# Fitting a nanobody to a lipoyl domain

How does a small binder grip a surface that is partly charged and partly greasy? The target is a lipoyl domain-containing protein from Halobacteria, and this site mixes acidic side chains with valine and leucine on β-strands. Covering such a surface strips water from polar groups, which then need new partners.

Target sequence: MSDAERVPVDSGALWPGDTDDDVGLVLNWFVAEGSHVEAGARIAEFQVEKVGVGVPAPATGVLVEIVRGEDAEFERGAVLGYVEATG

Starting nanobody: QVQLQESGGGLVQAGGSLRLSCAASGRTDNITIMAWFRQTPGKEREFVAAILRLGRWILYADSVKGRLTISRGNAKNTVSLQMNVLKPDDTAVYYCAARELIRGVRTLYWGQGTQVTVSS

The structures and binding effects here, however plausible, are computed predictions and not measurements. Numbering runs sequentially along each chain, not by an antibody scheme. All mutations are in the binder's loops (CDRs). The starting design, our first running best, has no reliably modelled position on the target, so its contacts are unknown.

## Step 1: Gly55 and Leu101

Is changing Gly55 to Thr in CDR2 and Leu101 to Tyr in CDR3 harmful or helpful?

Prediction: Harmful, apparently. Both residues gain bulk and a hydroxyl, but no dependable complex emerges to explain the loss.

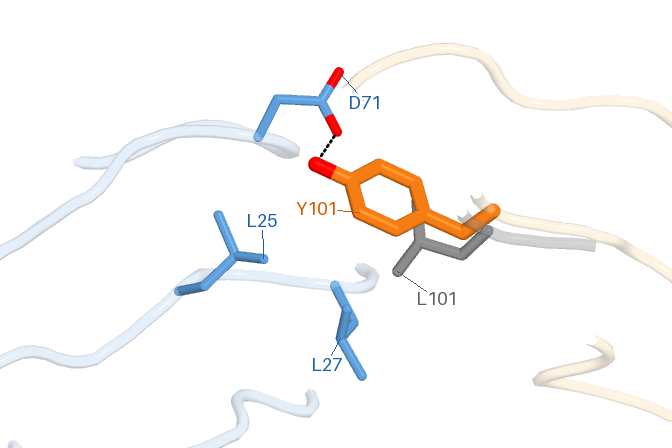
Leu101 to Tyr near target Leu25, Leu27 and Asp71, in an overlay with the old side chain gray, the new one orange and target residues blue. Each close-up shows one of several predicted models, with close polar atoms joined by dashes; the discussion ignores those that don't recur across predictions.

## Step 2: Trp57 and Leu59

Is this binder improved by Trp57 to Phe and Leu59 to Val, both in CDR2?

Prediction: It appears not; binding worsens. Smaller side chains offer less surface to bury, though with docking still uncertain that is a guess.

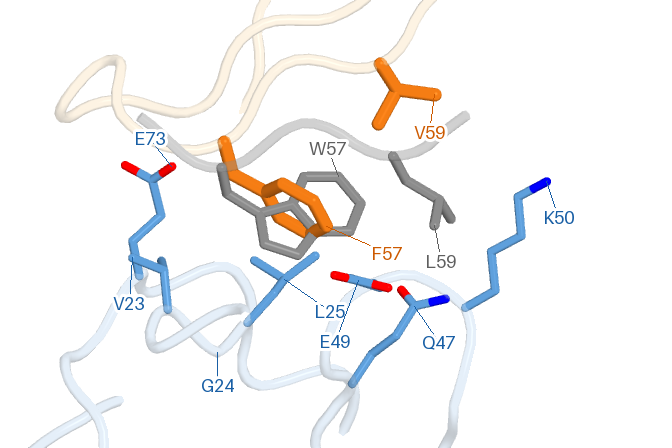
Trp57 to Phe and Leu59 to Val, with target Val23, Leu25, Glu49 and Lys50.

## Step 3: Arg56 and Leu59

In CDR2, is Arg56 to Asn with Leu59 to Ile enhancing, neutral or detrimental to affinity?

Prediction: Detrimental. The placement stays unresolved, but giving up a positive charge may be costly against an acidic target.

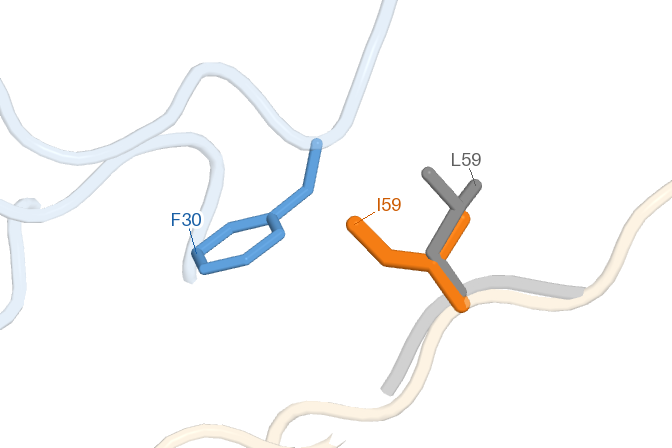
Leu59 to Ile, overlaid near target Phe30.

## Step 4: Leu52 and Leu101

What happens to binding when the binder carries Leu52 to Glu in CDR2 and Leu101 to Arg in CDR3?

Prediction: Binding probably deteriorates. Two hydrophobic residues become charged, and no trustworthy contacts show which change matters.

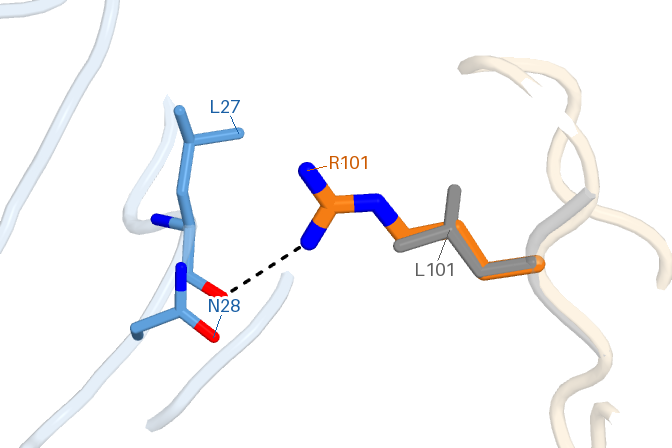
Leu101 to Arg, overlaid near target Leu27 and Asn28.

## Step 5: Thr32 and Leu59

Which way does affinity shift with Thr32 to Ser in CDR1 and Leu59 to Tyr in CDR2?

Prediction: Downward; affinity likely drops. Again the model offers no firm interface and no explanation. The starting design remains the running best.

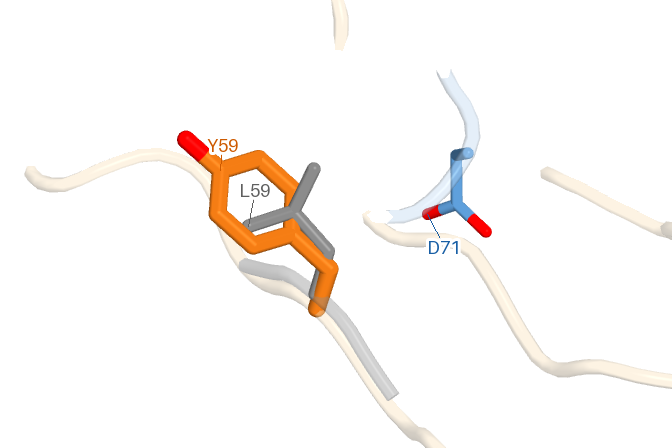
Leu59 to Tyr, overlaid near target Asp71.

## Step 6: Leu52 and Arg106

What do Leu52 to Ile in CDR2 and Arg106 to Lys in CDR3 do to binding?

Prediction: They strengthen it, and both carry forward in the new running best. A credible complex appears, with Ile52 resting against target Leu25 and Glu73. Lys106 hydrogen-bonds to the target's Leu27 backbone and Asn28, and forms a salt bridge with its Glu70. Compact side chains may fit better here, though neither mutation can be credited alone.

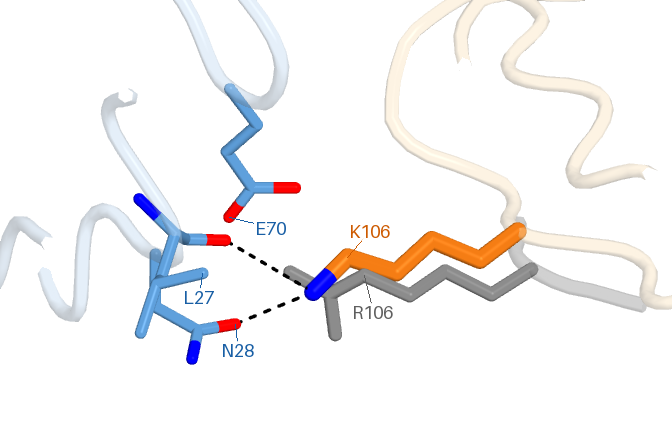
Arg106 to Lys, with target Leu27, Asn28 and Glu70.

## Step 7: Ile33 and Arg56

Ile33 in CDR1 grazes target Leu25 and Asp71. Arg56 pairs with target Glu75 and hydrogen-bonds through its backbone to target Glu73. Is Ile33 to Tyr with Arg56 to Lys harmful or helpful?

Prediction: Very harmful, apparently. The binder no longer docks reliably. Tyrosine may crowd the interface, or lysine, despite its charge, may lack arginine's reach.

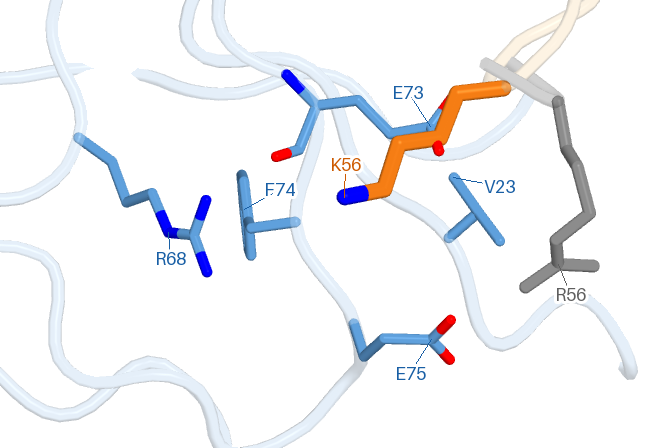
Arg56 to Lys, overlaid near target Glu73 and Glu75.

## Step 8: Arg56 and Gly104

Arg56 holds target Glu73 and Glu75, while Gly104 in CDR3 just brushes target Glu70. Is the binder improved by Arg56 to Trp and Gly104 to Arg?

Prediction: It appears not; binding worsens sharply, leaving no defined interface. Tryptophan cannot form a salt bridge, and a charge added in another loop seems not to compensate.

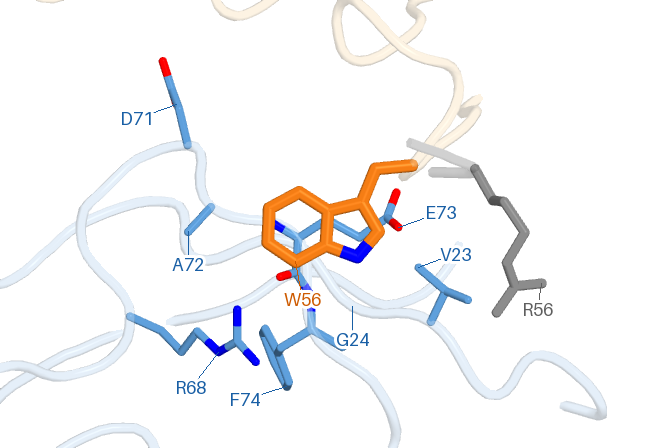
Arg56 to Trp, overlaid near target Val23, Arg68 and Glu73.

## Step 9: Arg56 and Leu59

Arg56 bridges to target Glu75, and Leu59 lies against target Glu49 and Lys50. Is Arg56 to Leu with Leu59 to Arg enhancing, neutral or detrimental?

Prediction: Detrimental. The swap preserves composition, yet the docking becomes uncertain, suggesting that the charge's location matters.

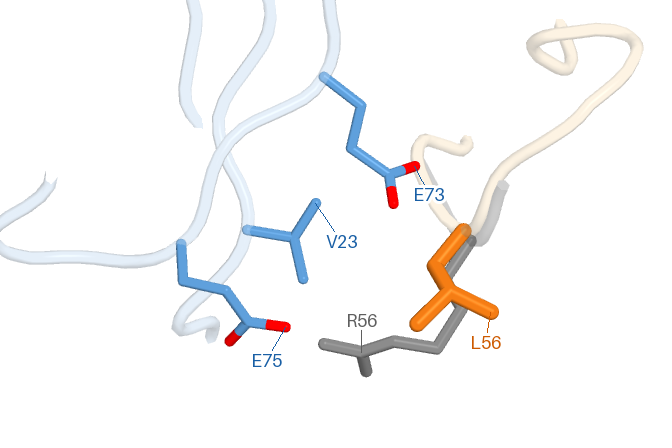
Arg56 to Leu, overlaid near target Val23, Glu73 and Glu75.

## Step 10: Ile52 and Arg56

Ile52 touches target Leu25 and Glu73, and Arg56 engages target Glu73 and Glu75. What happens to binding with Ile52 to Gln and Arg56 to Phe?

Prediction: It probably deteriorates severely. No convincing complex remains, perhaps because the salt bridge goes while a polar amide arrives beside the target's leucine.

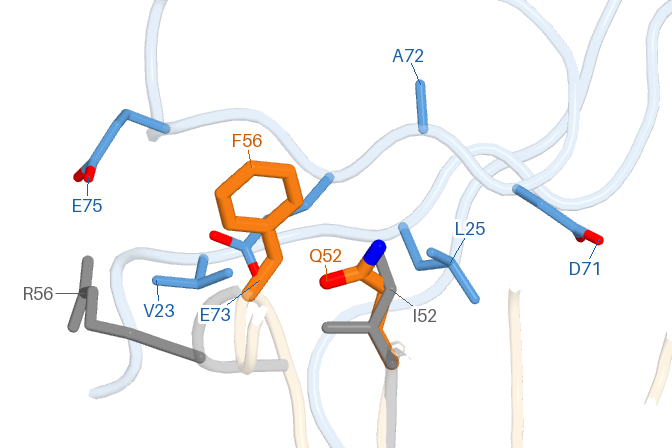
Ile52 to Gln and Arg56 to Phe, overlaid near target Leu25, Glu73 and Glu75.

## Step 11: Thr32 and Trp57

Thr32 touches and hydrogen-bonds to target Asp71. Trp57 covers target Val23, Gly24 and Leu25, and hydrogen-bonds to the target's Gln47 backbone and Glu73. Which way do Thr32 to Asn and Trp57 to Met shift affinity?

Prediction: Steeply downward. The placement becomes unreliable. Methionine lacks tryptophan's flat ring and NH donor, a likely cost, though asparagine may also fit poorly.

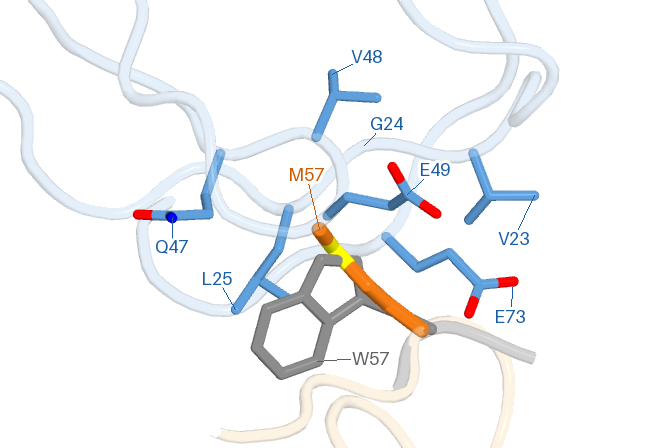
Trp57 to Met, overlaid near target Val23, Gly24, Leu25 and Gln47.

## Step 12: Ile52 and Arg53

Ile52 sits against target Leu25 and Glu73, while its CDR2 neighbor Arg53 makes no lasting contact. What do Ile52 to Gly and Arg53 to Lys do to binding?

Prediction: They strengthen it greatly, and both join Lys106 in the running best. Gly52 only skims target Glu73, but the backbones of Lys53, Leu54 and Gly55 now hydrogen-bond to that glutamate, and Leu54 also leans on it. Removing a side chain plausibly lets the loop close around the acid, although Lys53 may contribute.

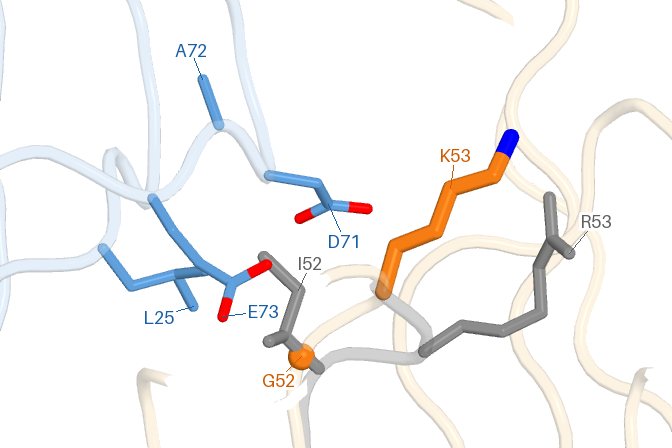
Ile52 to Gly and Arg53 to Lys, with target Leu25, Asp71 and Glu73.

## Step 13: Gly55 and Arg99

Gly55's backbone bonds to target Glu73, and Arg99 in CDR3 forms a salt bridge with target Asp71. Is Gly55 to Asp with Arg99 to Asn harmful or helpful?

Prediction: Very harmful, apparently. The complex loses definition. Aspartate probably repels the target's glutamate, while asparagine cannot replace the ion pair.

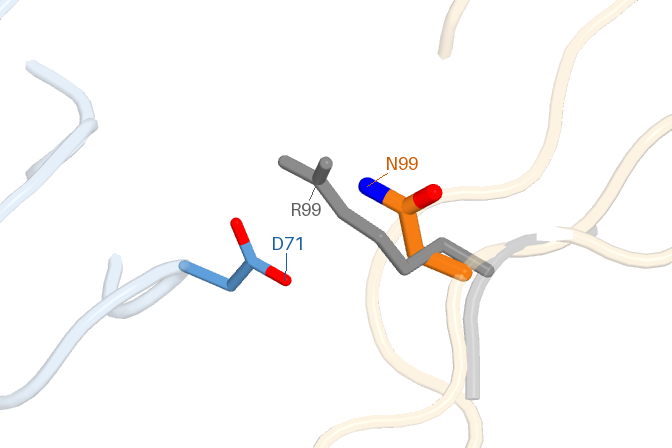
Arg99 to Asn, with target Asp71.

## Step 14: Gly52 and Leu54

Gly52 scarcely meets target Glu73, whereas Leu54 both touches and hydrogen-bonds to it. Is the binder improved by Gly52 to Ile and Leu54 to Ile?

Prediction: It appears not; binding worsens markedly. Ile52 regains contact with target Leu25 and Glu73, but Ile54 makes no steady contact. Lys53 and Gly55 lose their backbone bonds, and Arg56 stops packing against target Glu75. Lysine at 53 thus seems insufficient to hold the loop's shape, which either β-branched isoleucine could disturb.

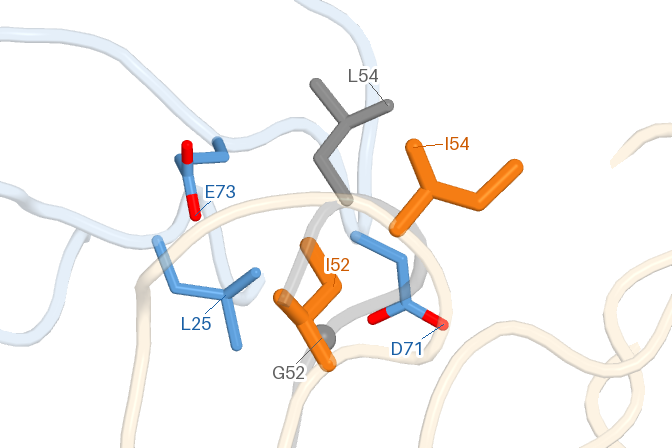
Gly52 to Ile and Leu54 to Ile, with target Leu25, Asp71 and Glu73.

## Step 15: Ile33 and Arg99

Ile33 now nestles against target Leu25 and Asp71, and Arg99 pairs with that aspartate. Is Ile33 to Leu with Arg99 to Tyr enhancing, neutral or detrimental?

Prediction: Detrimental. Leu33 keeps the same neighbors, but Tyr99 finds no stable partner. Lys106 leaves target Asn28 and Glu70 for Asp71, and Gly55 loses its bond to target Glu73. The lysine seems to fill in for the missing arginine at the expense of its own contacts.

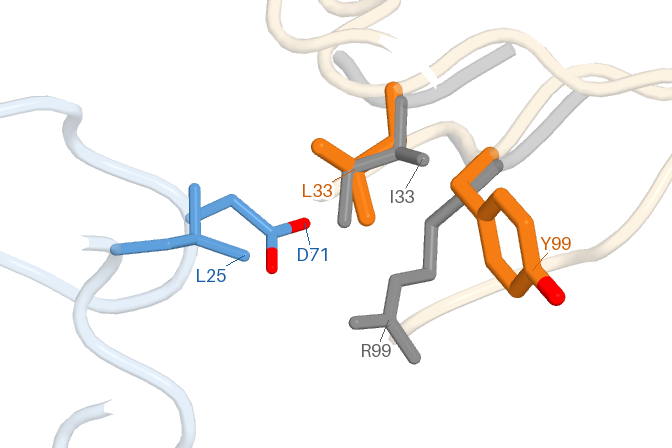
Ile33 to Leu and Arg99 to Tyr, with target Leu25 and Asp71.

## Step 16: Trp57 and Leu59

Trp57 spans target Val23, Gly24, Leu25, Gln47 and Glu73, hydrogen-bonding to the last two. Leu59 rests on target Glu49 and Lys50. What happens to binding with Trp57 to His and Leu59 to His?

Prediction: It probably deteriorates severely, with no dependable docking. Histidine is likely too small and polar to replace tryptophan, and may also be a poor substitute for leucine.

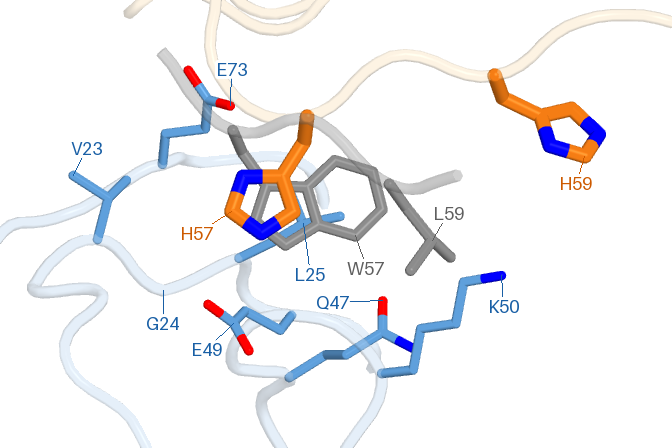
Trp57 to His and Leu59 to His, with target Val23, Leu25, Gln47, Glu49 and Lys50.

## What this target wants

The best design overall comes from step 12 and differs from the start by Leu52 to Gly, Arg53 to Lys and Arg106 to Lys. It is predicted to bind far better than the start, with moderate confidence in the modelled interface.

Final nanobody: QVQLQESGGGLVQAGGSLRLSCAASGRTDNITIMAWFRQTPGKEREFVAAIGKLGRWILYADSVKGRLTISRGNAKNTVSLQMNVLKPDDTAVYYCAARELIRGVKTLYWGQGTQVTVSS

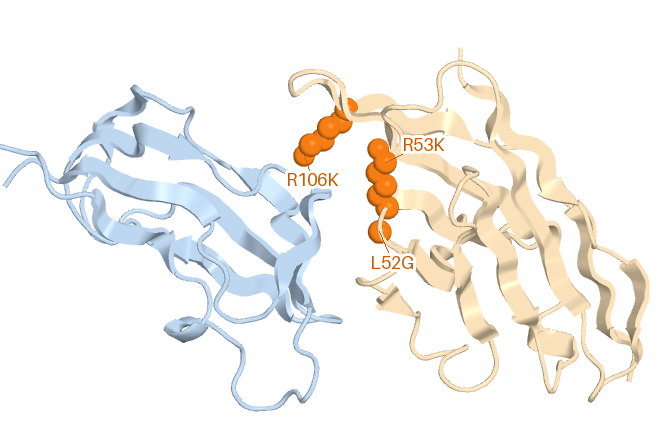
The final complex, with the target pale blue, the binder pale orange and the mutated side chains as orange spheres.

The predictions favor a CDR2 whose backbone, from residue 53 to 57, hydrogen-bonds to target Glu73. Glycines at 52 and 55, with Leu54, appear to suit that shape. They also favor a broad aromatic, Trp57, over the target's Val23 to Leu25, flanked by aliphatic Ile33 and Leu59.

Positive side chains are favored where each meets a target acid: Arg56 with Glu75, Arg99 with Asp71, and Lys106 with Glu70. The binder's Thr32 and Leu101 add contacts around target Asp71, and its framework Asp62 pairs with target Lys50.

Because every mutation is tested in a pair, individual preferences remain inferences. With that caution, the predictions argue against replacing Arg56 or Arg99, shrinking Trp57, or putting bulk or negative charge into the loop around target Glu73.